Engineer: The target is a barstar family protein from Acinetobacter: MNESNKLPEQILTIDGARINDIAGFYAEINRVFMSQEDWQLGISLDALDDMLYGGYGAAQGNAPVRLRWLNAEHSRSRLDIAATHAHYLEKLSRPDTFSYQHWLGKFHALEVGQGPTYFEQICQVIAGHPRFTLELA

The starting nanobody, numbered sequentially along its chain, is: QVQLVESGGGLVQAEGSLRLSCLVSGDTFSSSPLGWYRQAPGKQREFVARIGSTGKTTYADSVRGRFTISKDNSKKTLYLQMGSLQPEDTAVYYCRLMSEDSYWGQGTQVTVSS

This is the structural model for those sequences.
Amino acid sequence: MNESNKLPEQILTIDGARINDIAGFYAEINRVFMSQEDWQLGISLDALDDMLYGGYGAAQGNAPVRLRWLNAEHSRSRLDIAATHAHYLEKLSRPDTFSYQHWLGKFHALEVGQGPTYFEQICQVIAGHPRFTLELA
Amino acid sequence: QVQLVESGGGLVQAEGSLRLSCLVSGDTFSSSPLGWYRQAPGKQREFVARIGSTGKTTYADSVRGRFTISKDNSKKTLYLQMGSLQPEDTAVYYCRLMSEDSYWGQGTQVTVSS
């Protein structure tokens, strides 16, 4: 029996109706998770992953967390293939800042149906943290 | 493309000190948040410390006051100064550059003997 199984479940809720693009997702995450911090997460999946380790923010600690994602189908549609393509194209447009070969690889994988959408990538990051249970509503 | 190489781990006696280094290759060192994590045998990886692009630091409660994260942008090197080490600090320590893709080092072992 792991120690986390003895703690009461915390419920945190994000509203997918407020999520219309990638920046909107992180705005909602910051609103729900980072309101007591004097800084905000940047717009990146690694920033999300870092927060889910429980070192700060509303999910700080080791308690199991149920992350309730209301209106998730709206979010999924706004973070679909088109949004993911646009995200990769933005990275490719700045090769002096971002590795062109790396992002070109991701772009091509998405083009041939082998890469996940941004919505799916968010879900994969959350799934990597067993203390979190993602509830899509 | 981005590579992170930790060094400075080893065996140290309780109450001792150790300094970890992480050399980062890549263009985004100064503009990206950086962090240290650790994983003890049979346990999940846990957050240790982070330093943001502006220099703001955040520490896990278990290390606050004992560990100091810092960086040198000119050397593209992240540091973790560990003091007052205890056996429960024994773990593999990983550095991380926080970007869209997860860039982690290979880890360096820290063993604290009683």

Analyst: All structures and binding outcomes here are computed predictions, not measurements.

Engineer: Does p.Ser99His with p.Asp101Ala in the binder's CDR3 reduce binding?

Analyst: Yes, predicted binding falls sharply. In the starting design, binder Ser99 makes a backbone hydrogen bond to target Asp46, and binder Asp101 hydrogen-bonds to target His102. Alanine lacks that polar side chain, but the variant cannot be placed reliably, and either change could be responsible.

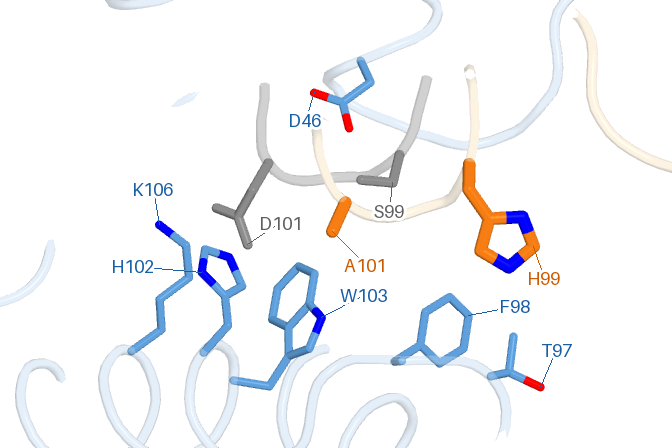
The changes p.Ser99His and p.Asp101Ala, with old side chains gray, new ones orange, and target residues including Asp46 and His102 blue. Throughout, dashed lines are the polar contacts of just the one model drawn; a bond that most other predictions lack is treated as absent in the text.

Engineer: Estimate whether p.Leu97Asp with p.Met98Phe improves, impairs or maintains binding.

Analyst: It likely impairs it severely, leaving no convincing complex. In CDR3, Leu97 only grazes target Asp46, while Met98 rests against target Asp46 and Asp50. An added negative charge or a rigid ring may suit this acidic patch poorly.

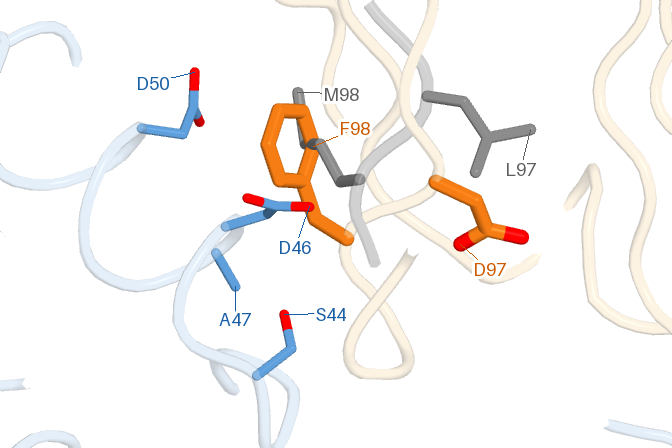
The changes p.Leu97Asp and p.Met98Phe near target Asp46, Ala47 and Asp50.

Engineer: Does the nanobody bind better with p.Arg50Tyr and p.Ser99Asp?

Analyst: No, it is predicted to be much worse, with no dependable pose. CDR2's Arg50 lies against target Trp39 and Tyr56 and forms a salt bridge with target Asp50. Tyrosine cannot supply that charge, and the new aspartate may be repelled by target Asp46.

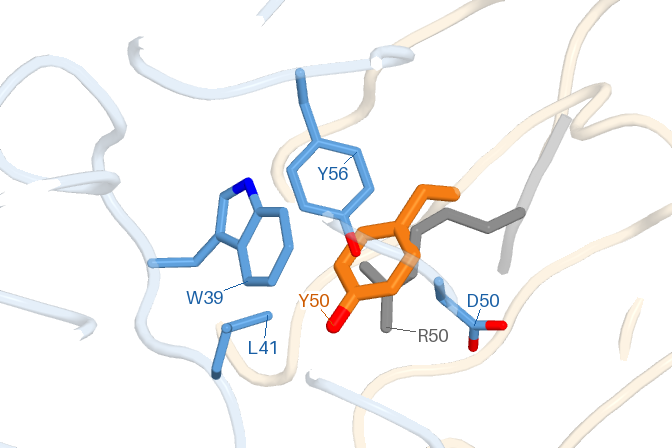
The change p.Arg50Tyr beside target Trp39, Asp50 and Tyr56.

Engineer: I only have budget for variants that improve binding. Does p.Met98Val qualify?

Analyst: It qualifies; predicted binding goes up, and this becomes the baseline. Valine keeps methionine's contacts with target Asp46 and Asp50 and adds Ala47. Binder Arg96 gains a salt bridge to target Asp50, although binder Phe47 and Thr58 lose contact with target Tyr56. The shorter, branched side chain may let CDR3 settle closer to the acidic helix.

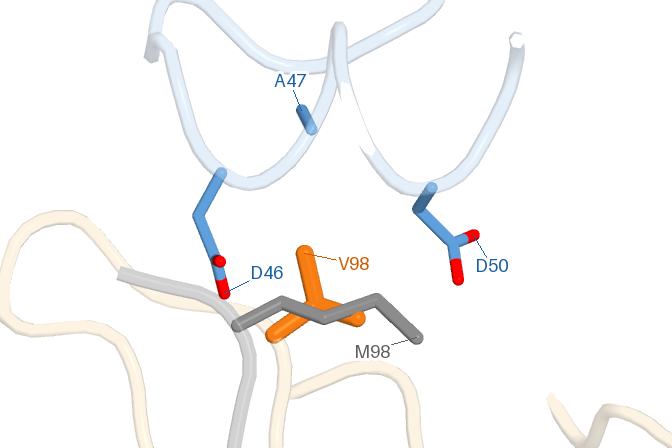
The change p.Met98Val with target Asp46, Ala47 and Asp50.

Engineer: Does adding p.Ser99Lys to that baseline reduce binding?

Analyst: Yes, it lowers predicted binding. Lysine keeps the backbone bond to target Asp46 and also reaches target Thr97 and Phe98. However, binder Arg96 loses its bridge to target Asp50, which may outweigh the new contacts.

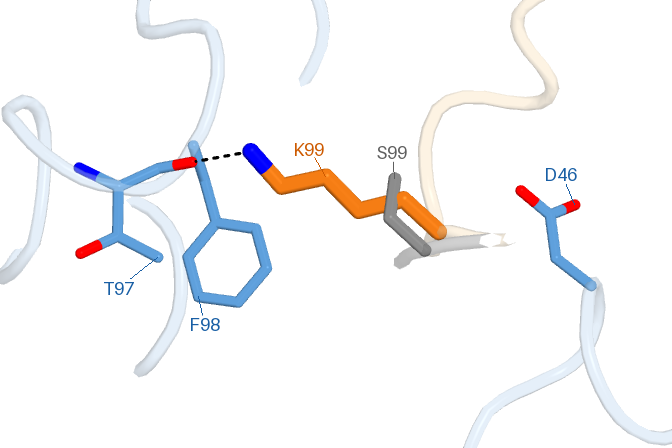
The change p.Ser99Lys with target Asp46, Thr97 and Phe98.

Engineer: What is your estimate for p.Lys56Arg with p.Ser102Asp?

Analyst: Binding is likely much impaired, and no clear pose emerges. CDR2's Lys56 pairs with target Asp38, and CDR3's Ser102 hydrogen-bonds to target Asp46. Arginine preserves the positive charge, whereas aspartate would put two acids together. Repulsion is plausible, though neither change is isolated.

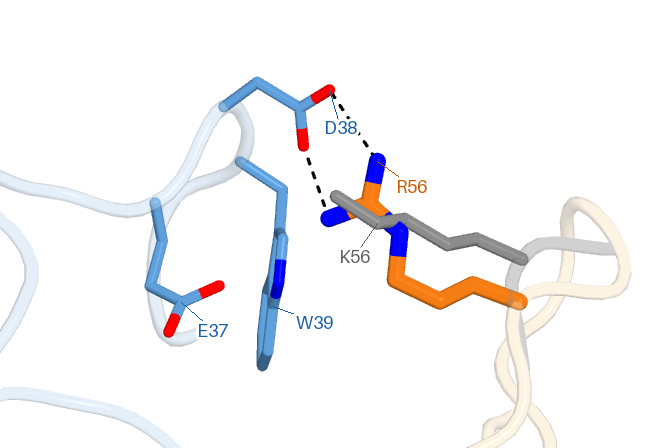
The change p.Lys56Arg near target Glu37, Asp38 and Trp39.

Engineer: Is binding better with p.Asp101Gly and p.Tyr103Val?

Analyst: No, the prediction is far worse and the placement uncertain. In the baseline, binder Asp101 hydrogen-bonds to target Trp103 and the backbone of target Ser99, while binder Tyr103 hardly meets the target. Glycine removes the bonding side chain and may also loosen CDR3.

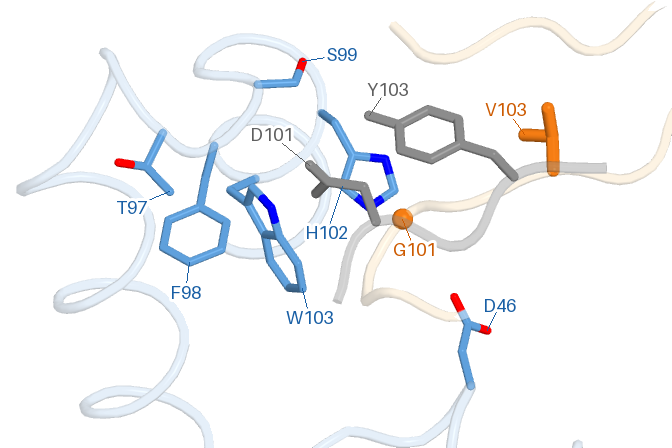
The changes p.Asp101Gly and p.Tyr103Val with target Asp46, Ser99 and Trp103.

Engineer: Does p.Val98Ile with p.Glu100Gly earn a place in my budget?

Analyst: It doesn't; computed binding drops steeply. Isoleucine touches the same residues as valine. Glycine makes a backbone bond to target Asp46 but gives up glutamate's salt bridge to target Lys91 and its contacts with target Ser44 and Phe98. Binder Arg96 also parts from target Asp50. The lost charge pairs may explain the drop, and both changes could contribute.

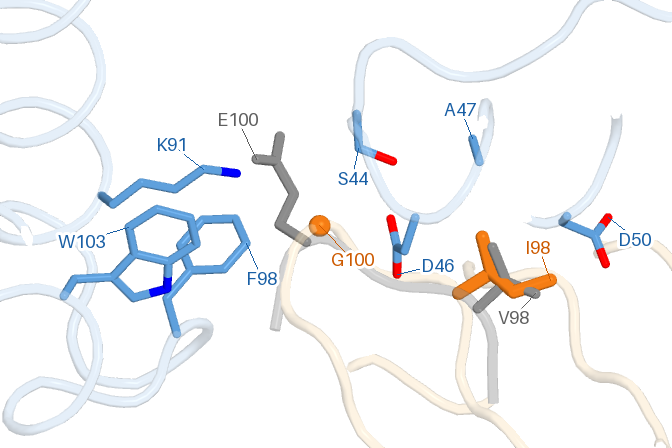
The changes p.Val98Ile and p.Glu100Gly with target Asp46, Asp50, Lys91 and Phe98.

Engineer: Does p.Val98Asp with p.Glu100Pro weaken binding?

Analyst: Yes, greatly in the prediction, which yields no trustworthy complex. Aspartate would bring negative charge to where valine meets target Asp46 and Asp50. Proline cannot pair with target Lys91 and may distort the loop.

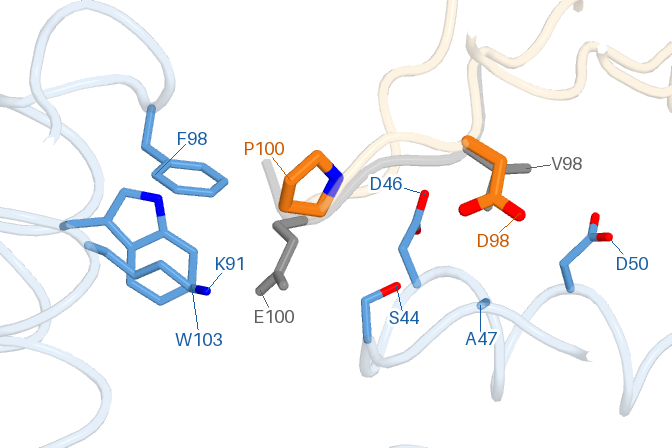
The changes p.Val98Asp and p.Glu100Pro, overlaid on the baseline's pose, with target Asp46, Asp50 and Lys91.

Engineer: Would p.Tyr103Ala improve, impair or maintain binding?

Analyst: It likely impairs it heavily. Both side chains merely brush target Asp46. Elsewhere, binder Ser102 loses its packing against that residue and binder Arg96 gains some against target Asp49. These small shifts don't explain so large a loss; perhaps the tyrosine supports CDR3's shape.

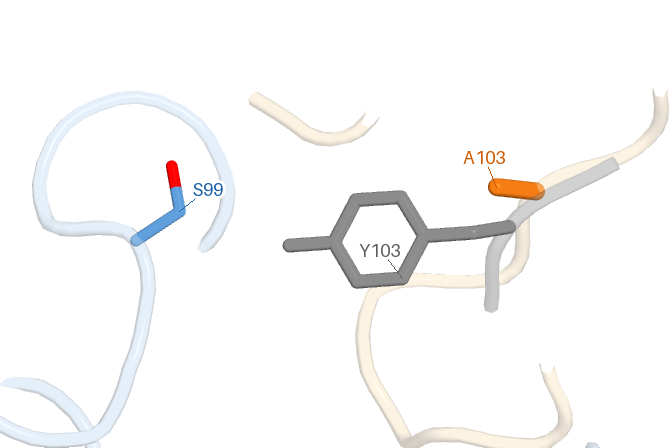
The change p.Tyr103Ala with target Ser99.

Engineer: Does the nanobody hold the target better with p.Ser102Asn?

Analyst: No, modelled binding is worse. Serine hydrogen-bonds to and nestles against target Asp46, whereas asparagine makes only a backbone bond there. Binder Ser99 also loses its bond to that aspartate, and binder Arg96 its bridge to target Asp50. The larger side chain may nudge the loop out of place.

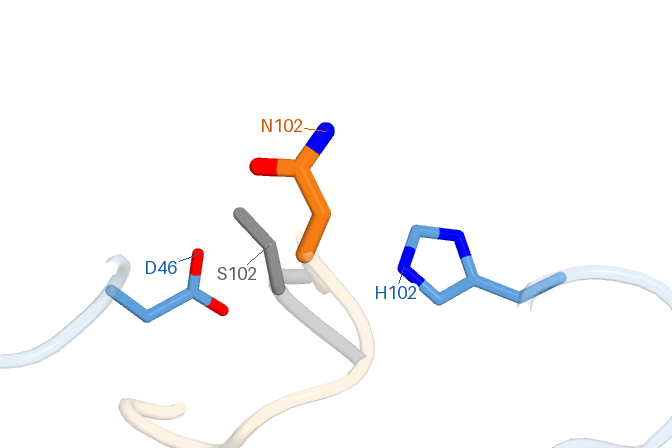
The change p.Ser102Asn with target Asp46 and His102.

Engineer: Is p.Ser99Asn with p.Asp101Phe worth funding as an improvement?

Analyst: It isn't; expected binding falls a long way, with no reliable pose. Asparagine could in principle keep serine's backbone bond to target Asp46, but phenylalanine's bulky ring cannot replace aspartate's hydrogen bonds to target Ser99 and Trp103. Their separate effects are unknown.

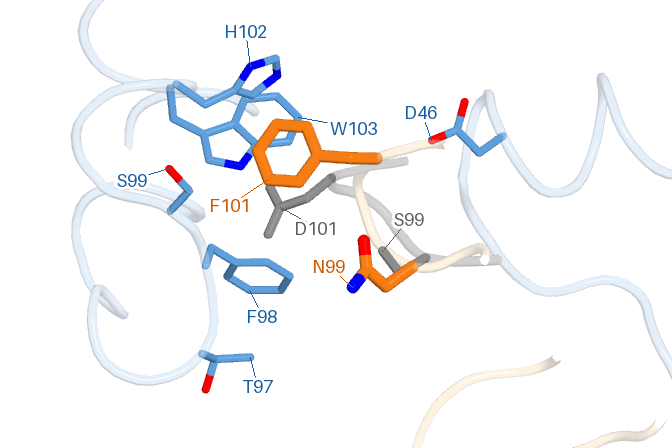
The changes p.Ser99Asn and p.Asp101Phe with target Asp46, Ser99 and Trp103.

Engineer: Does p.Arg96Lys reduce binding?

Analyst: Yes, predicted binding falls drastically, and the binder has no settled placement. CDR3's Arg96 forms salt bridges with target Asp46, Asp49 and Asp50, and hydrogen-bonds to the backbone of target Asp46. Lysine keeps the charge, so this site probably needs arginine's broad guanidinium group, which can engage several acids at once.

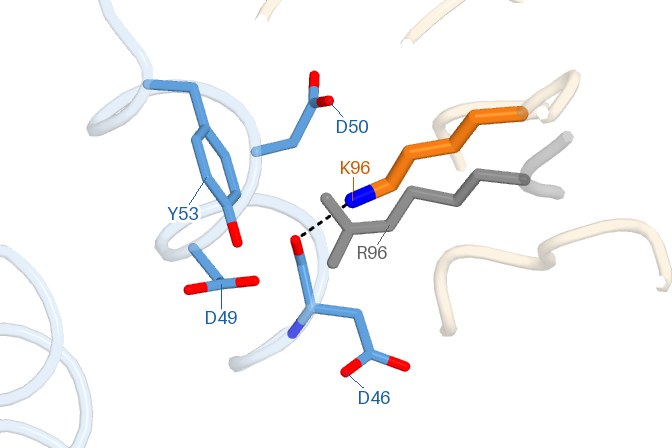
The change p.Arg96Lys with target Asp46, Asp49, Asp50 and Tyr53.

Engineer: How do you expect p.Arg50Tyr with p.Ser102Thr to affect binding?

Analyst: It likely impairs it badly, giving no credible complex. Tyrosine again removes the charge facing target Asp50, while threonine's extra methyl may crowd serine's spot at target Asp46. Both designs with p.Arg50Tyr fare poorly, but each carries a second change.

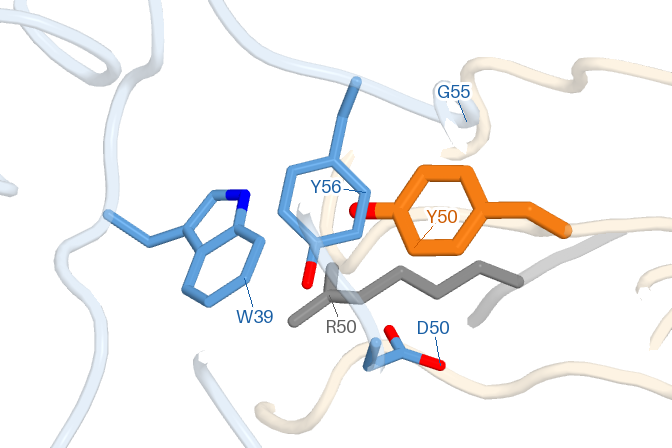
The change p.Arg50Tyr with target Trp39, Asp50, Gly55 and Tyr56.

Engineer: Is binding better with p.Thr57Ile and p.Thr58Asn?

Analyst: Yes, it is predicted to be better, and both CDR2 changes join the baseline. Binder position 57 has no consistent target contact before or after. Binder Thr58 only skims target Gly55, whereas asparagine lies against target Tyr56. That contact may explain the gain, though isoleucine could help indirectly.

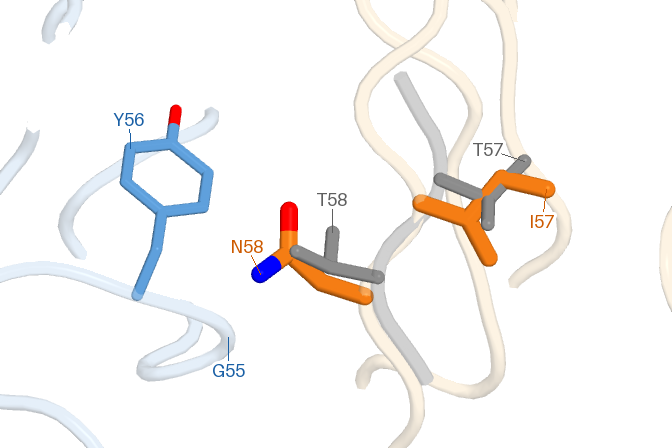
The changes p.Thr57Ile and p.Thr58Asn near target Gly55 and Tyr56.

Engineer: Which design is best overall?

Analyst: The one carrying p.Met98Val, p.Thr57Ile and p.Thr58Asn. It has a confidently modelled interface and is predicted to bind far better than the start. Its sequence is: QVQLVESGGGLVQAEGSLRLSCLVSGDTFSSSPLGWYRQAPGKQREFVARIGSTGKINYADSVRGRFTISKDNSKKTLYLQMGSLQPEDTAVYYCRLVSEDSYWGQGTQVTVSS

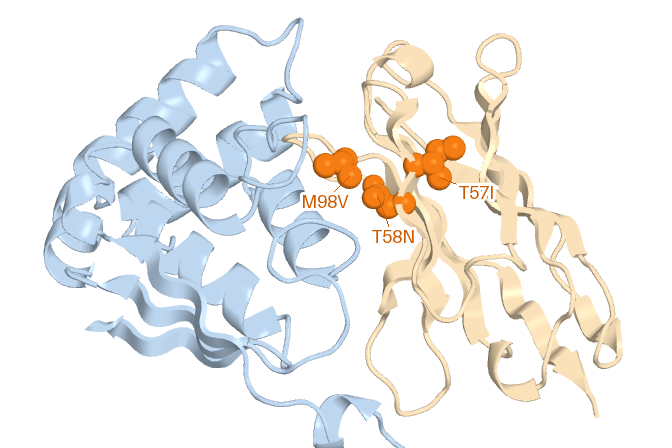
The final complex, with the target pale blue, the binder pale orange, and the side chains from p.Thr57Ile, p.Thr58Asn and p.Met98Val as orange spheres.

Engineer: What does this target want from a binder?

Analyst: The predictions favor arginine at binder position 96 facing the target's Asp46, Asp49 and Asp50, with a compact valine at 98 and small serines at 99 and 102. They also favor keeping binder Tyr103, despite its scant contact.

The evidence elsewhere comes from contacts and paired changes, so it is less certain. It supports positive charges at binder positions 50 and 56, glutamate at 100 for target Lys91, and a hydrogen-bonding aspartate at 101. Binder Asn58, alongside Ile57, covers target Tyr56, while the unchanged framework residues Tyr37, Arg45, Phe47 and Trp104 surround target Tyr53.

The predictions argue against lysine at binder position 96, new acids beside the target's aspartates, larger side chains at 99 or 102, and glycine or proline at the tip of CDR3.